Student: The target is an aspartate/glutamate/uridylate kinase domain-containing protein from a Rickettsiales bacterium.

Target sequence: MWVIKLGGSWLSNPNLKKLLKLFNKFRSTPITLVVGGGIFADAVRKSQKYLNFDDEFANYMAIKATEQYAELINKTCPFVRVTRKYSDLLSKKNIKIWLPLRHLSRNSSYEKNWDSTSDSIACWLSNKMSSDGVIFIKSINLKTFKDLRIKVLQKKGIIDKNILKYVKKNNSLKIIGPEVLEIIEQEKSWYNVLKKIKNIKYNL

Starting minibinder: GDDIDDELREIMKEVYKEMLKLVRNNPSFSGYVGDDSFDEDELRKLIRKILLEFFEQILEYHDDKRRRKRRER

Here is the predicted structure of the unmutated complex.
């Protein structure tokens, strides 16, 4: 099982449906999406600035934002299922988006602040399900990024500061930008896709 | 207060405008009319419903916190 974190800025990407169709071709392992909140999460940040509500509520609303984005994806790409159930994530029949709010809002092991966003949700789920790893799909091109150490990516704001709280040491962490489309179009096997996606380095 | 409500309305308007741009301009969203059961008007209704529920929950939480602070004083 692989967890794919799809950045919320992909909502505005004209290739979103193409990307999801391409992922939906692979049946060798269960594939689960965790989506970002996109402009809905940005609205939480702006609202918090004016209303001054606490980070725990901001985190709750940001997770809700990911579910609202998932609903829009499901309505426009019905081959992408949505589910709250862990048992559904084990199916190879389709790609699925996990709806995290009910589980995470009640879970004390998930730190509820702005250091725990959709990157952290993906890592938390990967640990919960004992998945093979996480692929972070960003909106920025990462072809020229040479230093993929976790601390460097965190300092640049590319991944969440809290992901190491949720990751087990055996999990594979991979990162890629929009260039993922070229790889998935050209490769016929999930194994070959994985070999071409860059690894995040645990070296702190 | 009234200034806070006005700021929240402006944020909601901006998000609504951005979502309407996504419907109009993104092939991933605009290609569904006539393809698979969900027309453009239904997508717009869904977006509006989501935004209203989202911002009502934020405002309701803020108002509840203000009431609790008044009682604790």
């Amino acid at each position: 099982m692989w967890v794919i974190k799809l950045g919320g800025s992909w909502l505005s990407n004209p290739n979103l449906k193409k990307l999801l169709k391409l992922f939906n071709k692979f049946r060798s392992t269960p594939i689960t999406l965790v989506v970002g909140g996109g402009i809905f999460a940005d609205a939480v940040r702006k609202s918090q600035k004016y209303l001054n509500f606490d980070d725990e509520f901001a985190n709750y609303m940001a997770i809700k934002a990911t579910e609202q984005y998932a609903e829009l994806i499901n309505k426009t790409c019905p081959f992408v299922r949505v589910t709250r159930k862990y048992s559904d994530l084990l199916s190879k029949k389709n790609i699925k988006i996990w709806l995290p709010l009910r589980h995470l809002s009640r879970n004390s092991s998930y730190e509820k602040n702005w250091d725990s966003t959709s990157d952290s949700i993906a890592c938390w789920l990967s640990n919960k399900m004992s998945s093979d790893g996480v692929i972070f799909i960003k909106s920025i091109n990462l072809k020229t990024f040479k230093d993929l150490r976790i601390k460097v990516l965190q300092k640049k704001g590319i991944i969440d500061k809290n992901i190491l709280k949720y990751v087990k040491k055996n999990n594979s962490l991979k990162i890629i930008g929009p260039e993922v489309l070229e790889i998935i179009e050209q490769e016929k096997s999930w194994y070959n896709v994985l070999k071409k996606i860059k690894n995040i380095k645990y070296n702190l | 207060g009234d200034d806070i409500d006005d700021e929240l309305r402006e944020i909601m308007k901006e998000v609504y405008k951005e979502m309407l741009k996504l419907v109009r301009n993104n092939p991933s969203f605009s290609g569904y009319v006539g393809d698979d059961s969900f027309d453009e008007d239904e997508l717009r209704k869904l977006i509006r419903k989501i935004l209203l529920e989202f911002f009502e929950q934020i405002l309701e939480y803020h108002d509840d916190k203000r009431r609790r602070k008044r009682r604790e004083r």

Every structure and binding outcome discussed here is a computational prediction, not a measurement.

The first design has S28Q, Q57W and K65N. Binder S28 hydrogen-bonds to the backbone of target P14 and K17, Q57 to target K64, and K65 grazes target D54. What happens?

Tutor: Predicted affinity falls sharply, and no reliable bound arrangement emerges. Larger side chains may disrupt the hydrogen bonds at 28 and 57, but the swaps cannot be judged separately. The starting design remains the parent sequence.

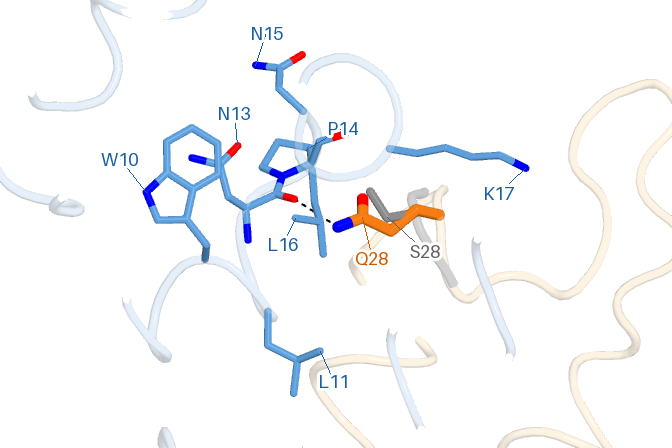
S28Q near target P14, L16 and K17, with the old side chain gray, the new one orange and target residues blue. These views use one predicted model apiece and draw its polar contacts as dashes; only those that persist from model to model count as bonds in the text.

Student: What about F38Y, L43T and H62M? F38 has no lasting contact, L43 touches target T76, and H62 touches target L51.

Tutor: They are predicted to be neutral, so the parent sequence stays. M62 keeps target L51 and adds F53, T43 loses target T76, and Y38 remains unengaged. Small gains and losses may cancel.

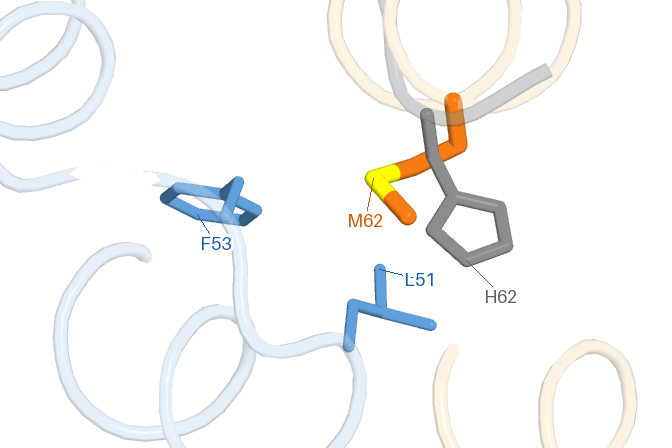
H62M beside target L51 and F53.

Student: And L8M with Q57E? L8 rests on target L51, while Q57 lies against target M61 and hydrogen-bonds to K64.

Tutor: The modelled interaction gets stronger, and this becomes the parent sequence. M8 reaches target S47 as well as L51. E57 keeps target M61 and forms a salt bridge with K64. Either the flexible methionine or the pairing of opposite charges could explain the gain.

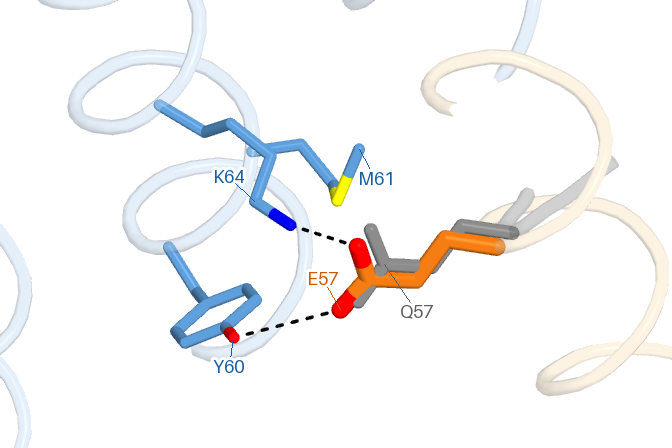
Q57E with target Y60, M61 and K64.

Student: Next are I4V, I11T and Y61R. I4 touches target Y50, and I11 target A43 and K46. Y61 lies against target F53 and F57 and hydrogen-bonds to D54.

Tutor: These are predicted to weaken binding and are dropped. V4 shifts to target L51, and T11 keeps the same partners. R61 holds only target F57, so losing tyrosine's ring and hydroxyl is a plausible cause.

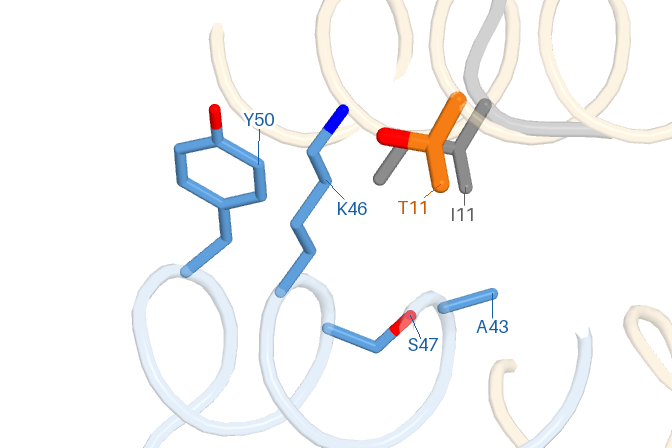
I11T among target A43, K46, S47 and Y50.

Student: How do M19L, I50L and K65M fare? M19 and I50 both contact target F40 and L72, I50 also meets target Q68, and K65 brushes the target loop around F53.

Tutor: Predicted affinity rises, and all three join the parent sequence. L19 sits on target I39 and F40, L50 on target Q68 and L72, and M65 on target F53. Methionine probably suits that aromatic ring better than charged lysine, though the leucines may contribute too.

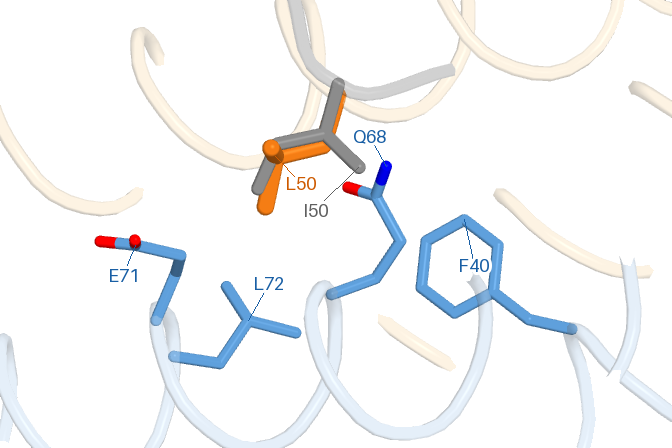
I50L with target F40, Q68, E71 and L72.

Student: What of I11L and E18Q, in the binder's first helix? I11 touches target A43, K46 and Y50, and E18 touches target I39.

Tutor: Predicted affinity holds steady, and neither is kept. Binder L11 trades target A43 for S47, while Q18 only skims target I39. Leucine seems to offer comparable packing at 11.

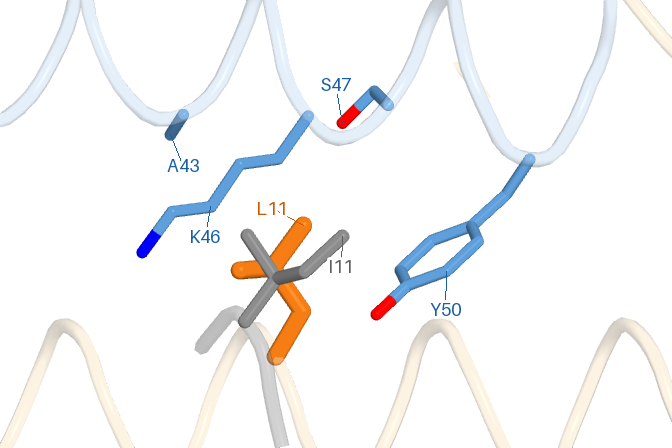
I11L beside target A43, K46, S47 and Y50.

Student: And L50Q, L51K and F55I, in the second helix? Binder L50 meets target Q68 and L72, binder L51 grazes target F40, and F55 covers target A43.

Tutor: The set is predicted to be neutral and is not adopted. Q50 hydrogen-bonds to target Q68 and E71, while K51 and I55 make no stable contact. The new polar bonds may offset lost nonpolar packing.

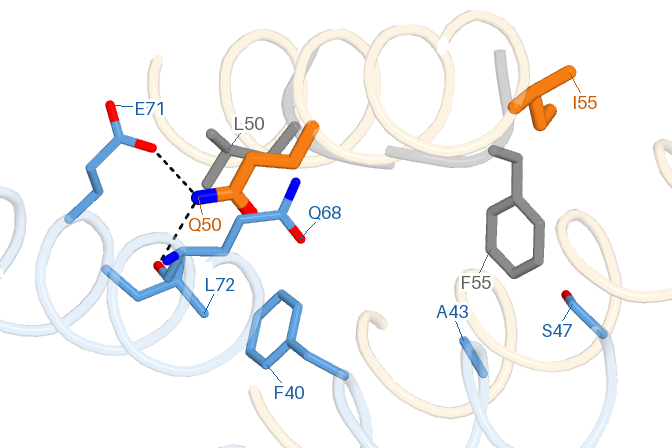
L50Q and F55I with target F40, A43, Q68, E71 and L72.

Student: Then S37N and H62Y? S37 is a loop residue with no regular partner, and H62 leans on target L51.

Tutor: The modelled interaction is about as strong as before, so the parent sequence stands. N37 stays free, and Y62 leans on the same leucine, suggesting that either ring serves.

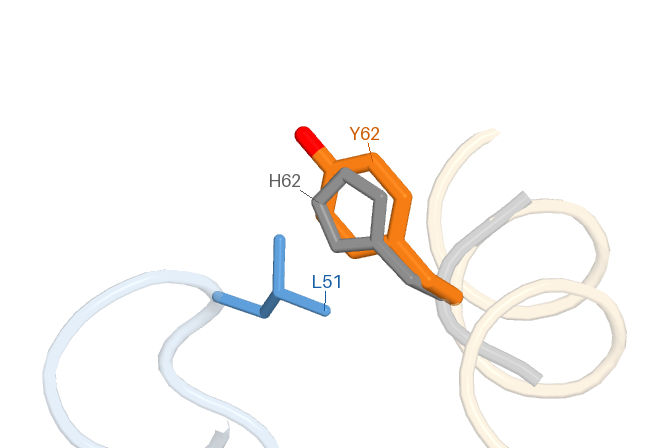
H62Y against target L51.

Student: What do E7L and Y61K do? E7 touches and hydrogen-bonds to target Y50, and Y61 engages target F53, D54 and F57.

Tutor: The modelled interaction gets weaker, and both are discarded. L7 still touches target Y50, but its side chain cannot hydrogen-bond. K61 retains only target F57. Either loss could matter.

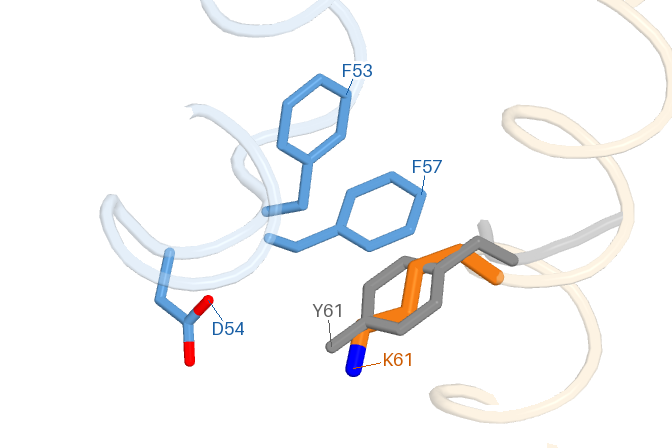
Y61K near target F53, D54 and F57.

Student: How about I47M with Y61L? I47 lightly touches target L72, and Y61 has those same partners.

Tutor: The pair is predicted to be strongly deleterious and is dropped. M47 makes the same light contact, while L61 loses target F53 and D54 and keeps F57. Hydrophobicity alone apparently cannot replace tyrosine's flat ring and polar tip.

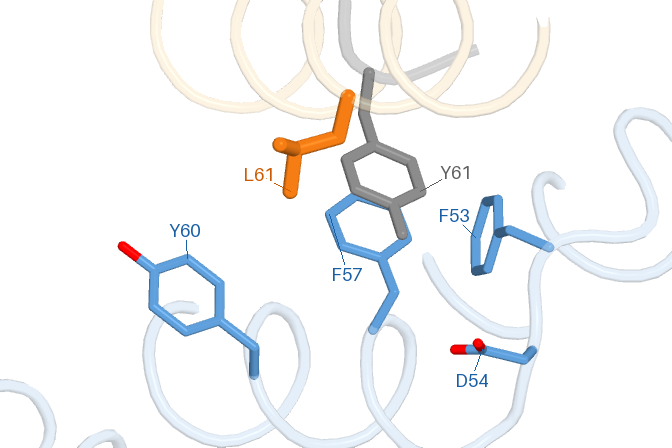
Y61L with target F53, D54, F57 and Y60.

Student: Another design has F38E, F55N and Y61I. F38 brushes target K75, F55 rests on target A43, and Y61 spans target F53, D54 and F57.

Tutor: Predicted affinity falls steeply, so none is kept. E38 and N55 have no consistent partners, and I61 reaches only target F57. Removing these aromatic side chains together probably costs too much packing.

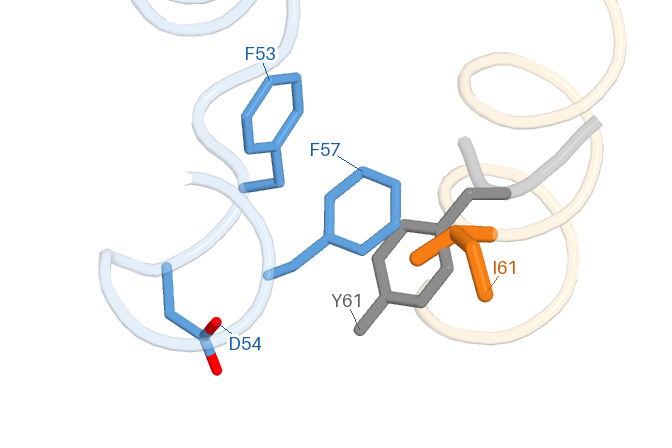
Y61I beside target F53, D54 and F57.

Student: And I58V with Y61K? I58 sits against target S47 and M61, about a helical turn from Y61 on its aromatic patch.

Tutor: They are predicted to weaken binding, leaving the parent sequence in place. V58 only skims its neighbors, and K61 again loses target F53 and D54. Valine may be too short here, compounding the loss of the ring.

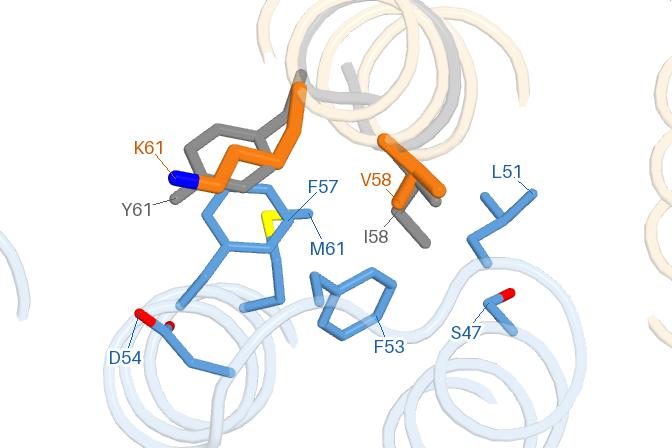
I58V and Y61K with target S47, F53, D54, F57 and M61.

Student: What about the loop swaps Y32L and V33E? Y32 has no persistent contact, and V33 grazes target K17.

Tutor: Predicted affinity hardly moves, and neither is carried forward. L32 stays unengaged, and E33 brushes target K17 and K21 without a salt bridge. These positions seem too peripheral to matter much.

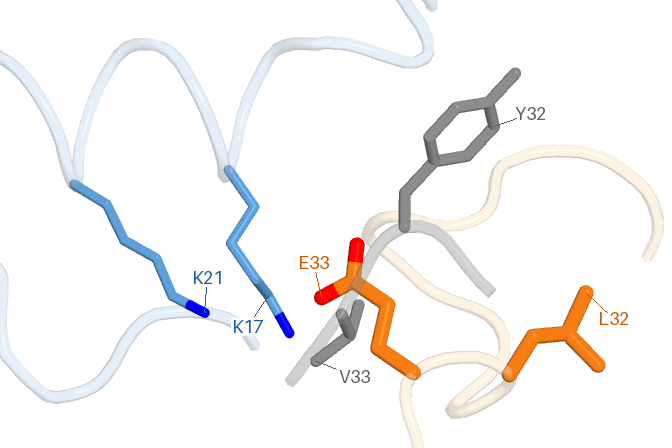
V33E and Y32L with target K17 and K21, the old binder overlaid on the new pose.

Student: Next come V15E and I58F. V15 contacts target I39 and F40, and I58 contacts target S47 and M61.

Tutor: The combination is predicted to be deleterious and is set aside. E15 loses target F40 but gains A43 and a salt bridge to K46, while F58 adds target V44, F53 and F57. These contacts do not readily explain the decline, though some packing is lost elsewhere, including L50 on target L72.

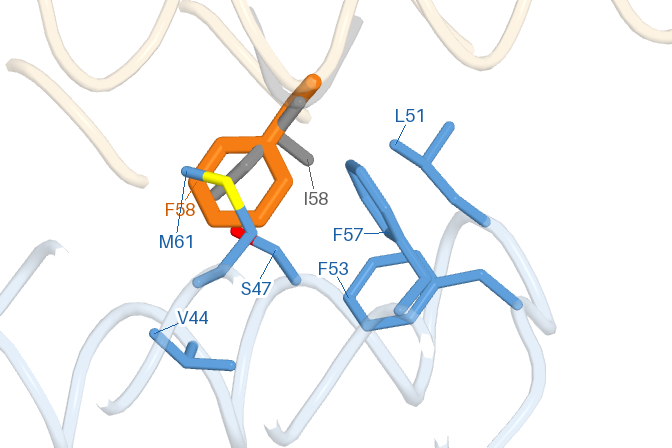
I58F among target V44, S47, F53, F57 and M61.

Student: What follows from E18F, D36E and Y61V? E18 touches target I39, D36 grazes target K17, K21 and F79, and Y61 holds target F53, D54 and F57.

Tutor: Predicted affinity falls, and the parent sequence stays. F18 keeps target I39, E36 brushes target P78, and V61 meets only target F57. The missing tyrosine is again the likeliest cause.

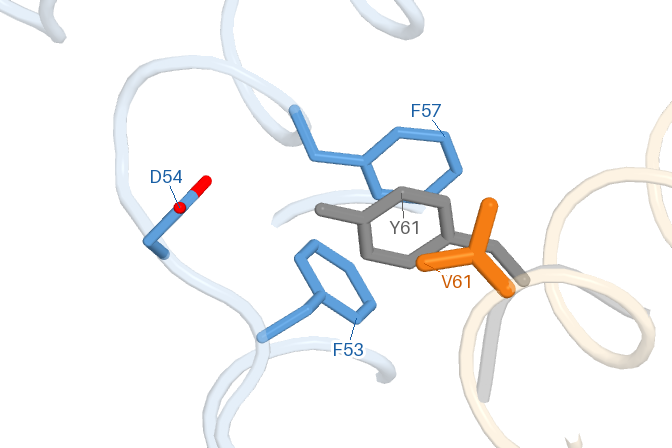
Y61V near target F53, D54 and F57.

Student: And I11Q, F54Y and H62W? I11 touches target A43, K46 and Y50. F54 nestles among target F40, V44, M61, K64, A65 and Q68, and H62 meets target L51.

Tutor: The modelled interaction gets much weaker, and all three are dropped. Q11 exchanges its packing for a hydrogen bond to target S47. Y54 keeps its neighbors and hydrogen-bonds to the backbone of target F40 and M61, while W62 stays on target L51. Burying polar groups may cost more than the new bonds repay.

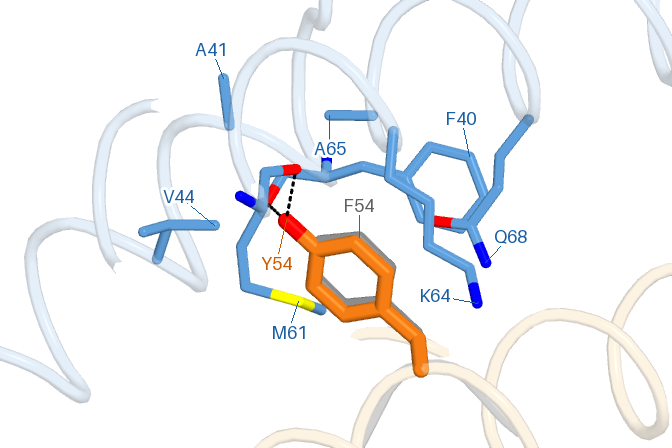
F54Y among target F40, V44, M61, K64, A65 and Q68.

Student: How do V15T, L22A and F54L fare? V15 touches target I39 and F40, L22 touches target L11 and L72, and F54 occupies that same pocket.

Tutor: They are predicted to strengthen binding and enter the parent sequence. T15 meets target A43, A22 target L11 and S12, and L54 target V44, M61 and Q68. Elsewhere, E18 gains a salt bridge to target K46, V23 reaches target L11, and S28 hydrogen-bonds to the backbone of target P14. Smaller side chains at 22 and 54 may let the helices settle more favorably, though no swap can be credited alone.

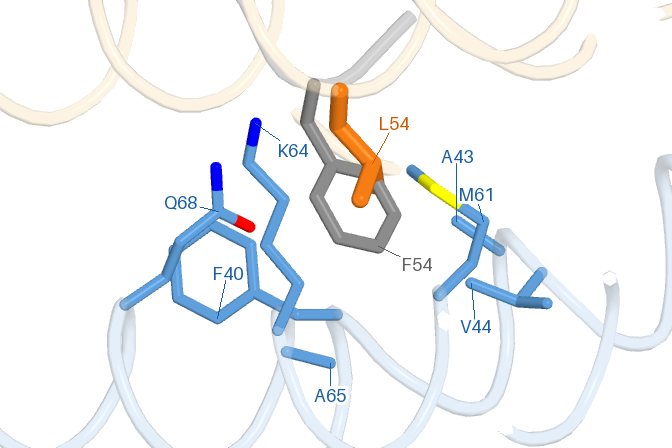
F54L with target F40, V44, M61 and Q68.

Student: What about I11L, G34D and H62Y? I11 now touches only target K46, G34 has no regular partner, and H62 rests on target L51.

Tutor: They are predicted to be neutral and are not retained. Binder L11 adds target S47 and Y50, D34 stays free, and Y62 keeps target L51. E18 loses its salt bridge and lies near the similarly charged target D42, perhaps cancelling the added packing.

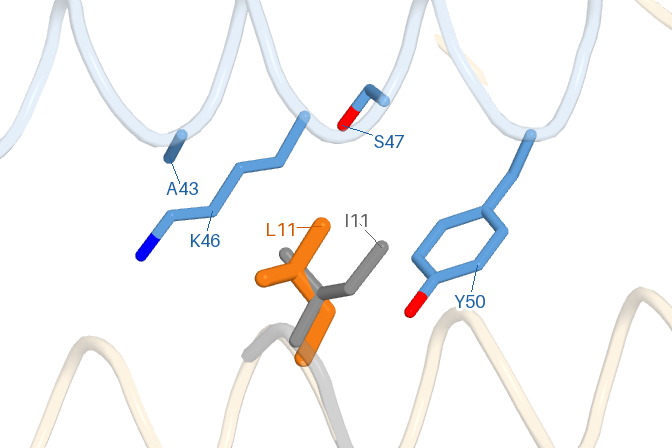
I11L near target A43, K46, S47 and Y50.

Student: Which design is best overall?

Tutor: The one carrying L8M, V15T, M19L, L22A, I50L, F54L, Q57E and K65M. Its predicted affinity is far above that of the starting design, and its interface is modelled with confidence.

Final sequence: GDDIDDEMREIMKETYKELLKAVRNNPSFSGYVGDDSFDEDELRKLIRKLLLELFEEILEYHDDMRRRKRRER

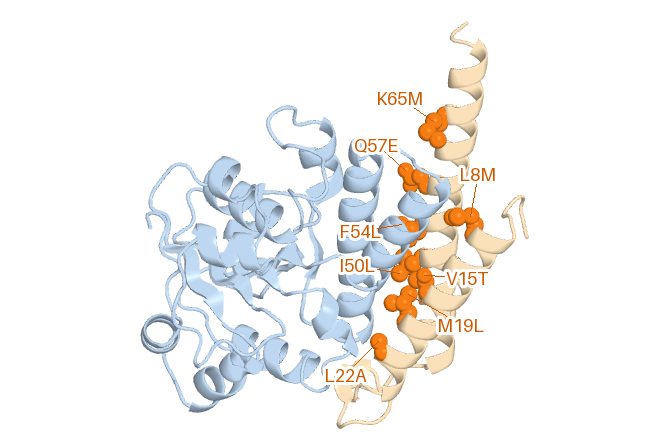
The whole final complex, with the target pale blue, the binder pale orange and side chains that differ from the start as orange spheres.

Student: So what does this target want from a binder?

Tutor: The predictions favor moderately sized nonpolar side chains along both helices: M8 on target S47, Y50 and L51, L19 on target I39 and F40, L50 on target F40, Q68 and L72, and L54 and I58 around target M61. Small residues fit at 15 and 22, and M65 covers target F53. These preferences are inferred from swaps made in groups.

Around that core, they favor acidic E57 facing target K64, and a compact S28 hydrogen-bonding to the target backbone from P14 to K17. The most consistent signal is tyrosine at 61, with its ring on target F53 and F57 and a hydrogen bond to D54. Every design replacing it is predicted to bind more weakly.

Position 62 and loop positions 32 to 34 and 37 appear tolerant. The predictions argue against replacing Y61, and suggest caution with a hydroxyl at 54, polar residues at 11, a charge at 15, or a change of size at 28 or 58.